Designing a nanobody against a plasmid stabilization system protein

The target is a plasmid stabilization system protein from Planctomycetota, possibly one domain of it: MNYQVRVLAKARRDLESILRYIALKSPAGAARLLGRFQAEMKRLEREPYASAVAPEADEVGEEVRHALFRTRAGRTYRAIFVIVGEEVRILRVRGSGQPPVRDWELKE
The binder is a nanobody, and its starting design is: QVQLVESGGGLVQPGGSLRLSCAASGFTGLIFYMGWYRQAPGKQRELVARFVLSDSTDYADSVKGRFTISGDNAKNTVYLQMNSLKPEDTAVYYCNAMDAFNDNGRIGPDYWGQGTQVTVSS

A model of the two together, with the target as the first chain:
């Protein structure tokens, strides 16, 4: 029941960009969003299959899932991941409403 | 390995000033925030002031206008200038930093210094 969650390099950069944007106007808001992301990663350690299959799965041909997290203001973000054995690998992080991540953006 | 070293605490009269410093070493990832928390006897540890992503500052309401955080967490040293000190500011002050992404897919833990005592008494 215990998965190891790994946040891969592209996902780290995605999240950093999002947090920097928010922090320009609300340092506390950026800190809250990071806390929500942390809580969701802890949930994925236990229940990664509770997250839905992501729209990206069709193009990639793999079971790509997404975990949703958001601030109190209601803005939603998606951590896009795959499950490989006992690992949950976070590939990308996107704002809700952005176009699906292309298969070449999920590699590396 | 991450190390945080505080200095500058002490005993001061109400209305006085102190300057705390924190030197950090060993960070290898993105430092999400770096700054200061404090804990008074019998109370929970609370945020005082911090840089968030080196571009932004976040202050507790109780210290705004009196305390100023300076330095640059990218240069691994931050300072807290504390002016107009009140007895209510008496606490152990902890340097705190968070590496947003360390190893093994976990968001990094918070790192804490040993703390430096600030006592404001008449």
């Amino acid at each position: 029941m215990n998965y190891q969650v790994r946040v891969l390099a592209k996902a780290r950069r995605d999240l950093e960009s999002i947090l920097r944007y928010i922090a320009l106007k609300s340092p506390a808001g950026a800190a809250r969003l990071l806390g929500r992301f942390q809580a969701e990663m802890k949930r994925l350690e236990r229940e990664p299959y509770a997250s839905a299959v992501a729209p990206e799965a069709d193009e990639v041909g793999e079971e790509v899932r997404h975990a949703l997290f958001r601030t109190r203001a209601g803005r939603t973000y998606r951590a896009i991941f795959v499950i490989v054995g006992e690992e949950v690998r976070i590939l990308r992080v996107r704002g809700s409403g952005q176009p699906p991540v292309r298969d070449w953006e999920l590699k590396e | 390995q991450v190390q945080l070293v505080e200095s500058g605490g002490g005993l001061v009269q109400p209305g006085g000033s102190l300057r705390l410093s924190c030197a950090a070493s060993g960070f290898t990832g993105l430092i999400f925030y770096m700054g200061w928390y404090r804990q008074a006897p019998g109370k929970q540890r609370e945020l005082v002031a911090r840089f968030v992503l080196s571009d932004s500052t976040d202050y507790a309401d109780s210290v705004k206008g009196r305390f100023t955080i300076s330095g640059d967490n990218a240069k691994n040293t931050v300072y807290l200038q504390m002016n107009s000190l009140k007895p209510e500011d008496t606490a152990v002050y902890y340097c705190n930093a968070m590496d947003a992404f360390n190893d093994n897919g976990r968001i990094g833990p918070d790192y804490w210094g040993q703390g430096t005592q600030v006592t404001v008494s008449s």

Residues are numbered sequentially along each chain. Proteins with the target's name often belong to toxin–antitoxin modules. The effects described here, structures and outcomes alike, come from computation rather than measurement, and real binding may differ.

The target site is mostly helical. Its greasy patch includes Leu15, Leu19, Ala23, Pro27, Ala30, Ala31, Leu34 and Phe37, with Val7 on a neighbouring strand. Charged residues sit around it: Arg12, Glu16, Arg20 and Glu45. In the starting design, the binder's first loop (CDR1) places Leu30 by Glu16 and Phe32 among Leu19, Ala30, Ala31 and Leu34. The second loop (CDR2) brings Val52 and Asp58 to Pro27, Leu53 to Leu19 and Arg20, and Ser56 to Ala23, while Asp55 forms a salt bridge with Arg20. The third loop (CDR3) contributes Met98, Phe101, Arg106 and Ile107. This design is the first reference, and each step below is compared with the reference of its moment.

Step 1 is arginine 50 to asparagine, in CDR2. With this mutation, the binder is predicted to grip the target worse. In the reference, Arg50 makes only a marginal contact with the target's Ala31, and the model cannot place Asn50 with confidence. So slight a contact does not explain the decline. The reference stays as it is.

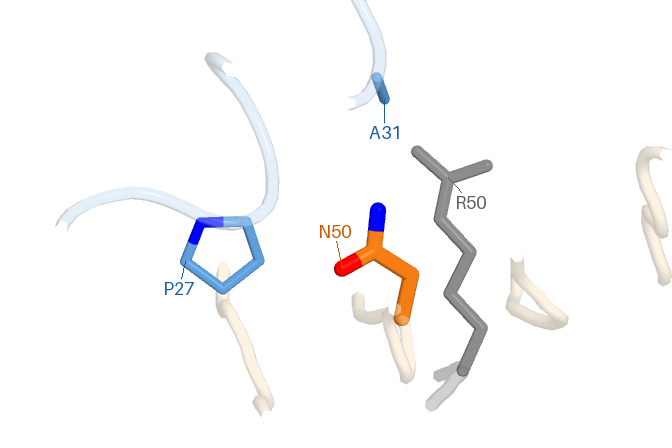
Close-up of arginine 50 to asparagine, with the old side chain in gray, the new one in orange and the target's Pro27 and Ala31 in blue. In every panel, a dashed line is a polar contact in that particular model; some don't hold up in repeat predictions, and the text doesn't count them.

Step 2 is leucine 30 to glutamate, in CDR1. With this mutation in place, predicted binding stays level. Leu30 rests against the target's Glu16. Glu30 puts a second negative charge close to Glu16 but also forms a salt bridge with the target's Arg20, and the repulsion and attraction may roughly cancel. Nearby, the binder's Phe32 gains Glu16 and loses Ala31, while Tyr33 reaches Leu34. The mutation is not carried forward.

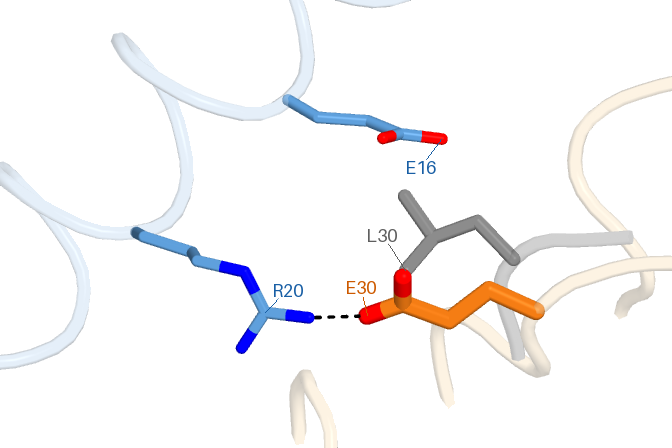
Close-up of leucine 30 to glutamate, with the target's Glu16 and Arg20.

Step 3 pairs leucine 53 to phenylalanine in CDR2 with asparagine 102 to glycine in CDR3. With both applied, binding to the target is presumably maintained. Leu53 lies against the target's Leu19 and Arg20, and its backbone hydrogen-bonds to Arg20. Phe53 keeps both neighbours and adds Glu16, but that hydrogen bond is no longer seen. A larger contact may be offsetting a lost polar one. Residue 102 has no steady target contact before or after. The reference is unchanged.

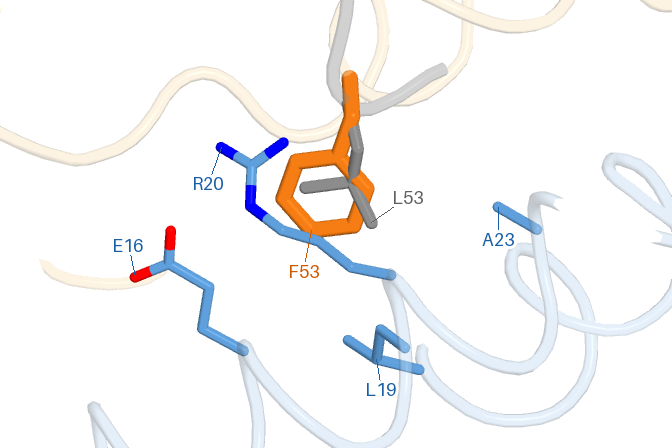
Close-up of leucine 53 to phenylalanine, with the target's Glu16, Leu19, Arg20 and Ala23.

Step 4 joins aspartate 55 to tyrosine in CDR2 and phenylalanine 101 to aspartate in CDR3. Entry note: this variant is predicted to bind the target less tightly than the reference. Asp55 pairs with the target's Arg20, and Phe101 sits among Val7, Arg12 and Leu15; neither replacement is placed reliably. Tyrosine has no negative charge for Arg20, and aspartate is a poor stand-in for an aromatic ring beside Val7 and Leu15, so either change could plausibly hurt. The pair does not show which matters more. Neither is kept.

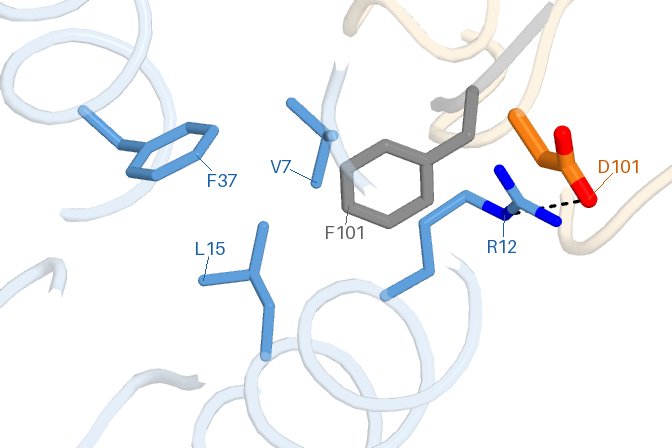
Close-up of phenylalanine 101 to aspartate, with the target's Val7, Arg12, Leu15 and Phe37.

Step 5 makes two changes to the binder: phenylalanine 32 to leucine in CDR1 and arginine 50 to aspartate in CDR2. The predicted outcome for binding is a decline. Phe32 fills a greasy pocket formed by the target's Leu19, Ala30, Ala31 and Leu34, whereas Arg50 has only its faint contact with Ala31. The model settles on no reliable position for either new residue. Leucine is greasy but smaller and not aromatic, which may leave the pocket less well filled, though the change at 50 may contribute too. The reference stands.

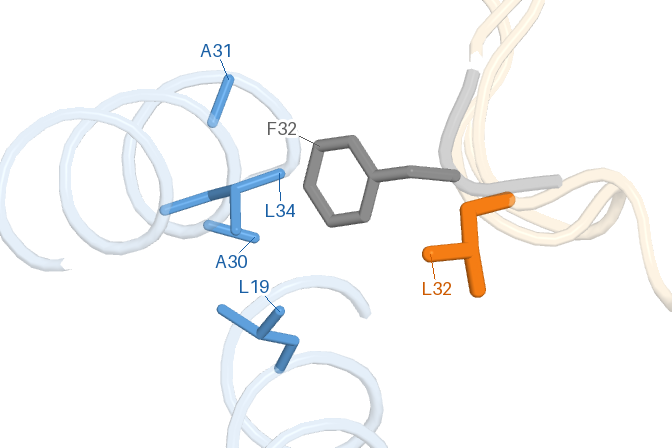
Close-up of phenylalanine 32 to leucine, the variant laid onto the earlier design's pose, with the target's Leu19, Ala30, Ala31 and Leu34.

Step 6 is asparagine 104 to arginine, in CDR3. The model says this mutation leaves the interface with the target intact. Asn104 just grazes the target's Arg6; with Arg104, the binder's backbone at this position hydrogen-bonds to Arg6. Bringing two positive side chains near each other may offset that extra bond. The mutation is not carried forward.

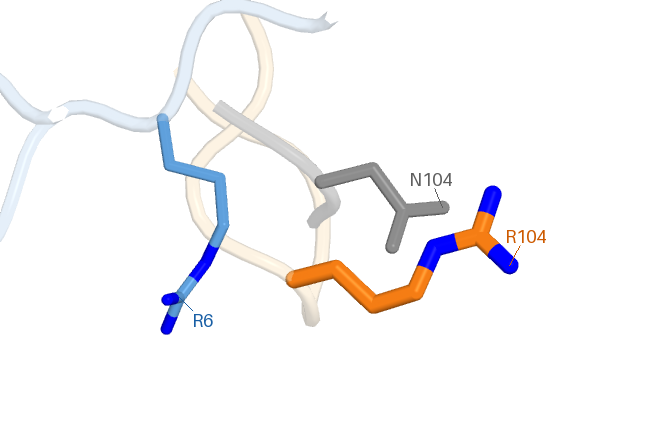
Close-up of asparagine 104 to arginine, with the target's Arg6.

Step 7 is aspartate 58 to serine, in CDR2. With this mutation, the binder is predicted to grip the target worse. Asp58 lies against the target's Pro27, and the contact is not confidently recovered with Ser58. Serine is smaller, so it may cover less of the proline. Asp58 remains in the reference.

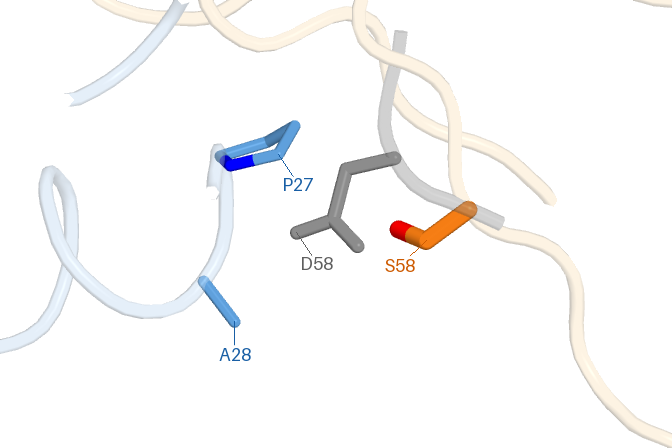
Close-up of aspartate 58 to serine, with the target's Pro27 and Ala28.

Step 8 combines leucine 30 to arginine in CDR1 with methionine 98 to glycine in CDR3. With both in place, predicted binding falls. Leu30 touches the target's Glu16, and Met98 covers Leu34 and Gln38. The new residues have no dependable placement. Glycine has no side chain with which to replace methionine's contacts, a likely cost, but the pair cannot separate that from the effect of Arg30. Both are set aside.

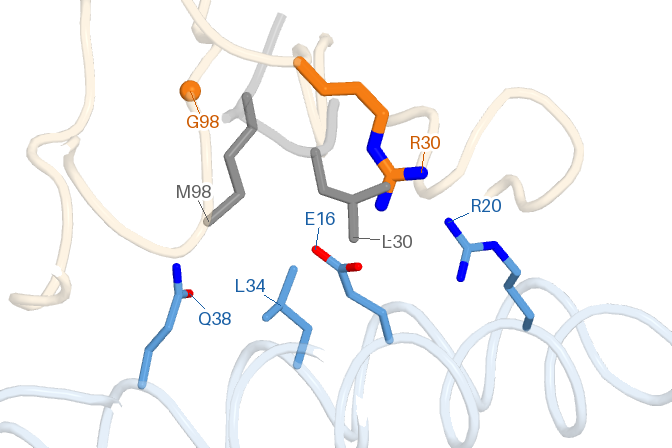
Close-up of leucine 30 to arginine and methionine 98 to glycine, with the target's Glu16, Arg20, Leu34 and Gln38.

Step 9 pairs leucine 53 to methionine in CDR2 with aspartate 99 to serine in CDR3. With both applied, binding to the target is presumably enhanced. Met53 keeps Leu53's contacts with the target's Leu19 and Arg20, including the backbone hydrogen bond to Arg20, and adds Glu16 and Ala23. Its longer, flexible side chain may account for the wider reach. Residue 99 has no steady target contact in either form, yet its share in the gain is untested. Elsewhere, Tyr33 gains Leu34 and Phe32 loses Ala31. Both mutations enter the reference.

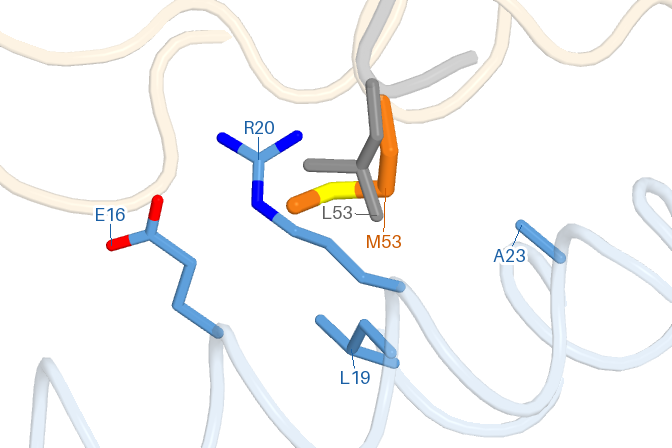
Close-up of leucine 53 to methionine, with the target's Glu16, Leu19, Arg20 and Ala23.

Step 10 is methionine 98 to glutamate, in CDR3. Entry note: this variant is predicted to bind the target far less tightly than the reference. In the current reference, Met98 leans on the target's Gln38, with Leu34 close by. Glu98 finds no trustworthy position. A negative charge is probably a poor substitute for a greasy side chain here. Met98 stays.

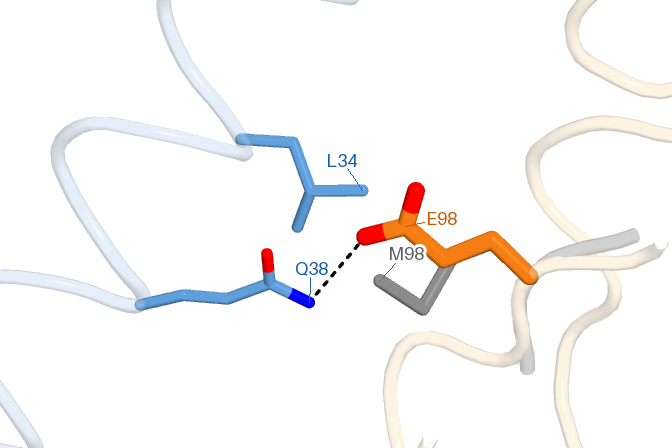
Close-up of methionine 98 to glutamate, with the target's Leu34 and Gln38.

Step 11 makes one change to the binder: alanine 100 to methionine, in CDR3. The predicted outcome for binding is an improvement. Ala100 has no steady target contact, while Met100 reaches Leu15, Glu16 and Leu19. A longer, greasy side chain probably covers surface that alanine is too short to reach. Phe32 also regains Ala30 and Ala31, and Ile107 gains Leu34, against the loss of Tyr33's contact with Leu34 and a backbone hydrogen bond between the binder's Gly105 and the target's Val7. Met100 joins the reference.

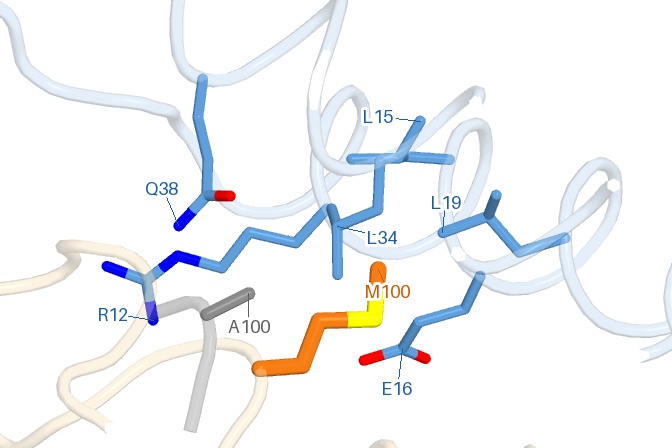
Close-up of alanine 100 to methionine, with the target's Arg12, Leu15, Glu16, Leu19, Leu34 and Gln38.

Step 12 joins leucine 30 to serine in CDR1 and serine 56 to isoleucine in CDR2. The model says the pair strengthens the interface with the target. Leu30's contact with Glu16 disappears, and Ser30 has no steady partner. Ser56 touches Ala23 and Pro27, and its side chain hydrogen-bonds to the backbone of Ala23. Ile56 gives up that bond but touches Ala23, Leu24 and Pro27. Greasier cover over these residues may help, although the two mutations are not separated. Asp55 regains its salt bridge with Arg20, and Met53 loses Ala23. Both mutations are carried forward.

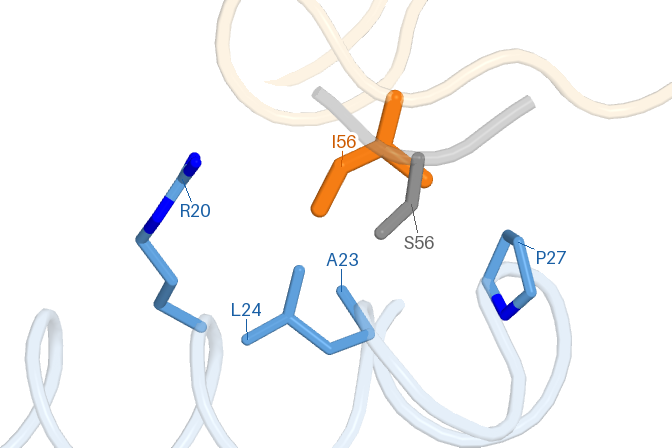
Close-up of serine 56 to isoleucine, with the target's Arg20, Ala23, Leu24 and Pro27.

Step 13 pairs methionine 53 to leucine with isoleucine 56 to glycine, both in CDR2. With these mutations, the binder is predicted to grip the target far worse. Leu53 keeps Leu19 and Arg20 but loses Glu16 and the backbone hydrogen bond to Arg20. Gly56 retains only a trace of contact with Pro27, as expected for a residue without a side chain. Asp58 also leaves Pro27, and Arg106 loses its salt bridge with Glu45. New contacts appear in CDR3, including Ile107 with Met41, but do not appear to compensate. The two costs cannot be divided. Met53 and Ile56 remain.

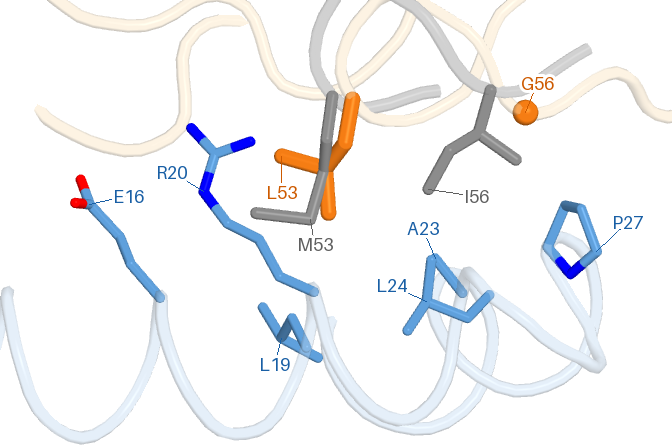
Close-up of methionine 53 to leucine and isoleucine 56 to glycine, with the target's Glu16, Leu19, Arg20, Ala23, Leu24 and Pro27.

Step 14 brings four mutations: serine 30 to arginine in CDR1, aspartate 58 to arginine in CDR2, and arginine 106 to glutamine and isoleucine 107 to leucine in CDR3. With all four in place, predicted binding falls sharply. In the reference, Asp58 rests on Pro27, Arg106 pairs with Glu45, and Ile107 touches Leu34, Phe37 and Gln38, while Ser30 has no steady contact. None of the four new residues is placed with confidence. Uncharged glutamine cannot keep the salt bridge with Glu45, one possible cost among several. No single mutation can be blamed, and none is kept.

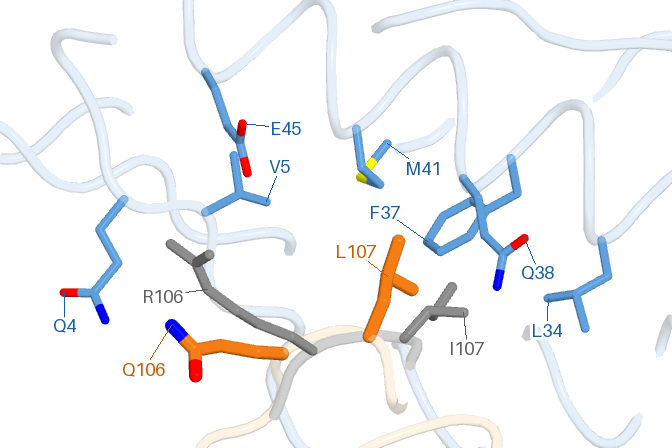
Close-up of isoleucine 107 to leucine and arginine 106 to glutamine, with the target's Gln4, Val5, Leu34, Phe37, Gln38, Met41 and Glu45.

Step 15 is phenylalanine 32 to methionine, in CDR1. With this mutation applied, binding to the target is presumably reduced. Met32 still meets Leu19, Ala30 and Leu34 but loses Ala31. Met100 also loses Leu15, while Gly105 regains its backbone hydrogen bond with Val7. Methionine is greasy but lacks an aromatic ring, which may be what this pocket favors. Phe32 stays in the reference.

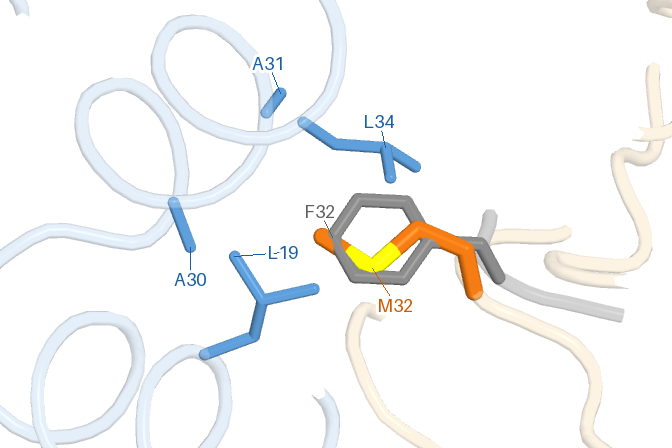
Close-up of phenylalanine 32 to methionine, with the target's Leu19, Ala30, Ala31 and Leu34.

Step 16 combines tyrosine 33 to serine in CDR1 with asparagine 104 to serine, isoleucine 107 to leucine and proline 109 to lysine in CDR3. Entry note: this variant is predicted to bind the target more tightly than the reference. Tyr33's contact with Ala31 is lost. Ser104 lightly meets Arg6 and Arg12, and Leu107 exchanges Leu34, Phe37 and Gln38 for Met41. Residue 109 has no steady contact in either form. Gly105 regains its backbone hydrogen bond with Val7, and Arg106 hydrogen-bonds to Gln4. Against this, Ile56 loses Pro27, and Met100 loses Leu15 and Leu19. The added polar contacts may help, but the contacts do not settle which mutation matters. All four enter the reference.

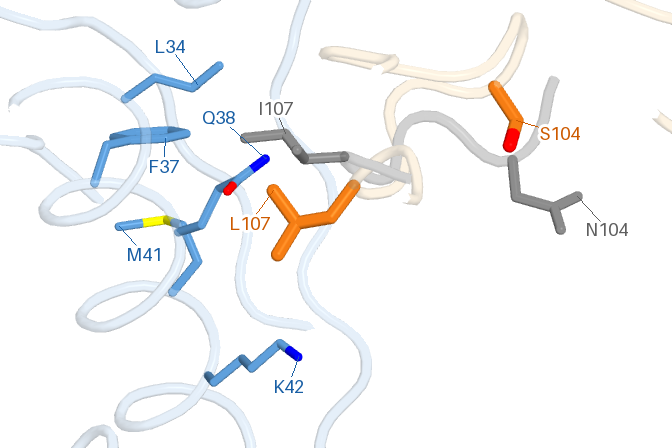
Close-up of isoleucine 107 to leucine and asparagine 104 to serine, with the target's Leu34, Phe37, Gln38, Met41 and Lys42.

This last reference is the best design overall, predicted to bind far better than the starting one, with an interface the model places confidently. It carries nine mutations, at positions 30, 33, 53, 56, 99, 100, 104, 107 and 109: QVQLVESGGGLVQPGGSLRLSCAASGFTGSIFSMGWYRQAPGKQRELVARFVMSDITDYADSVKGRFTISGDNAKNTVYLQMNSLKPEDTAVYYCNAMSMFNDSGRLGKDYWGQGTQVTVSS

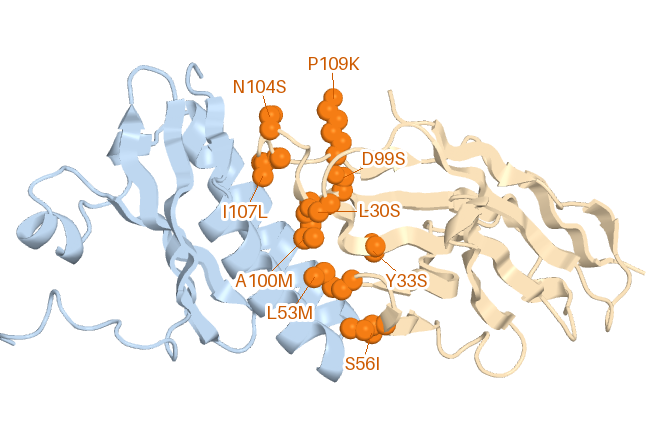
The whole final complex, with the target in pale blue, the binder in pale orange and the side chains that differ from the start as orange spheres.

What does this target want from a binder? The predictions favor a greasy core with well-placed polar contacts around it. Position 32 favors phenylalanine in the pocket of Leu19, Ala30, Ala31 and Leu34: methionine alone is predicted to weaken binding, and leucine does no better in a pair. Position 98 favors methionine near Leu34, where glutamate alone is strongly disfavored and glycine appears in a losing pair. Position 100 favors a long, greasy side chain; methionine there is the clearest single gain.

In CDR2, position 53 seems to suit methionine, which spans Glu16, Leu19 and Arg20, while phenylalanine looks merely neutral. Position 56 seems to suit isoleucine against Ala23 and Leu24, and glycine looks risky. The evidence at both positions comes from combined mutations. Aspartate 58 is worth keeping beside Pro27, since serine alone is predicted to hurt. Arginine 50 is also worth keeping, though its contacts do not say why.

Aspartate 55, facing Arg20, and phenylalanine 101, among Val7, Arg12, Leu15 and Phe37, make sensible contacts, but they were replaced only together, so their separate worth is unproven. Position 30 is more tolerant: glutamate is neutral and serine sits in the best design, while arginine appears only in losing combinations. Leucine 107 occurs in both a losing and a winning combination, so its own effect stays open. Above all, the predictions advise against putting a charge at position 98, trimming the side chains that cover the greasy patch, or crediting one mutation with the result of several.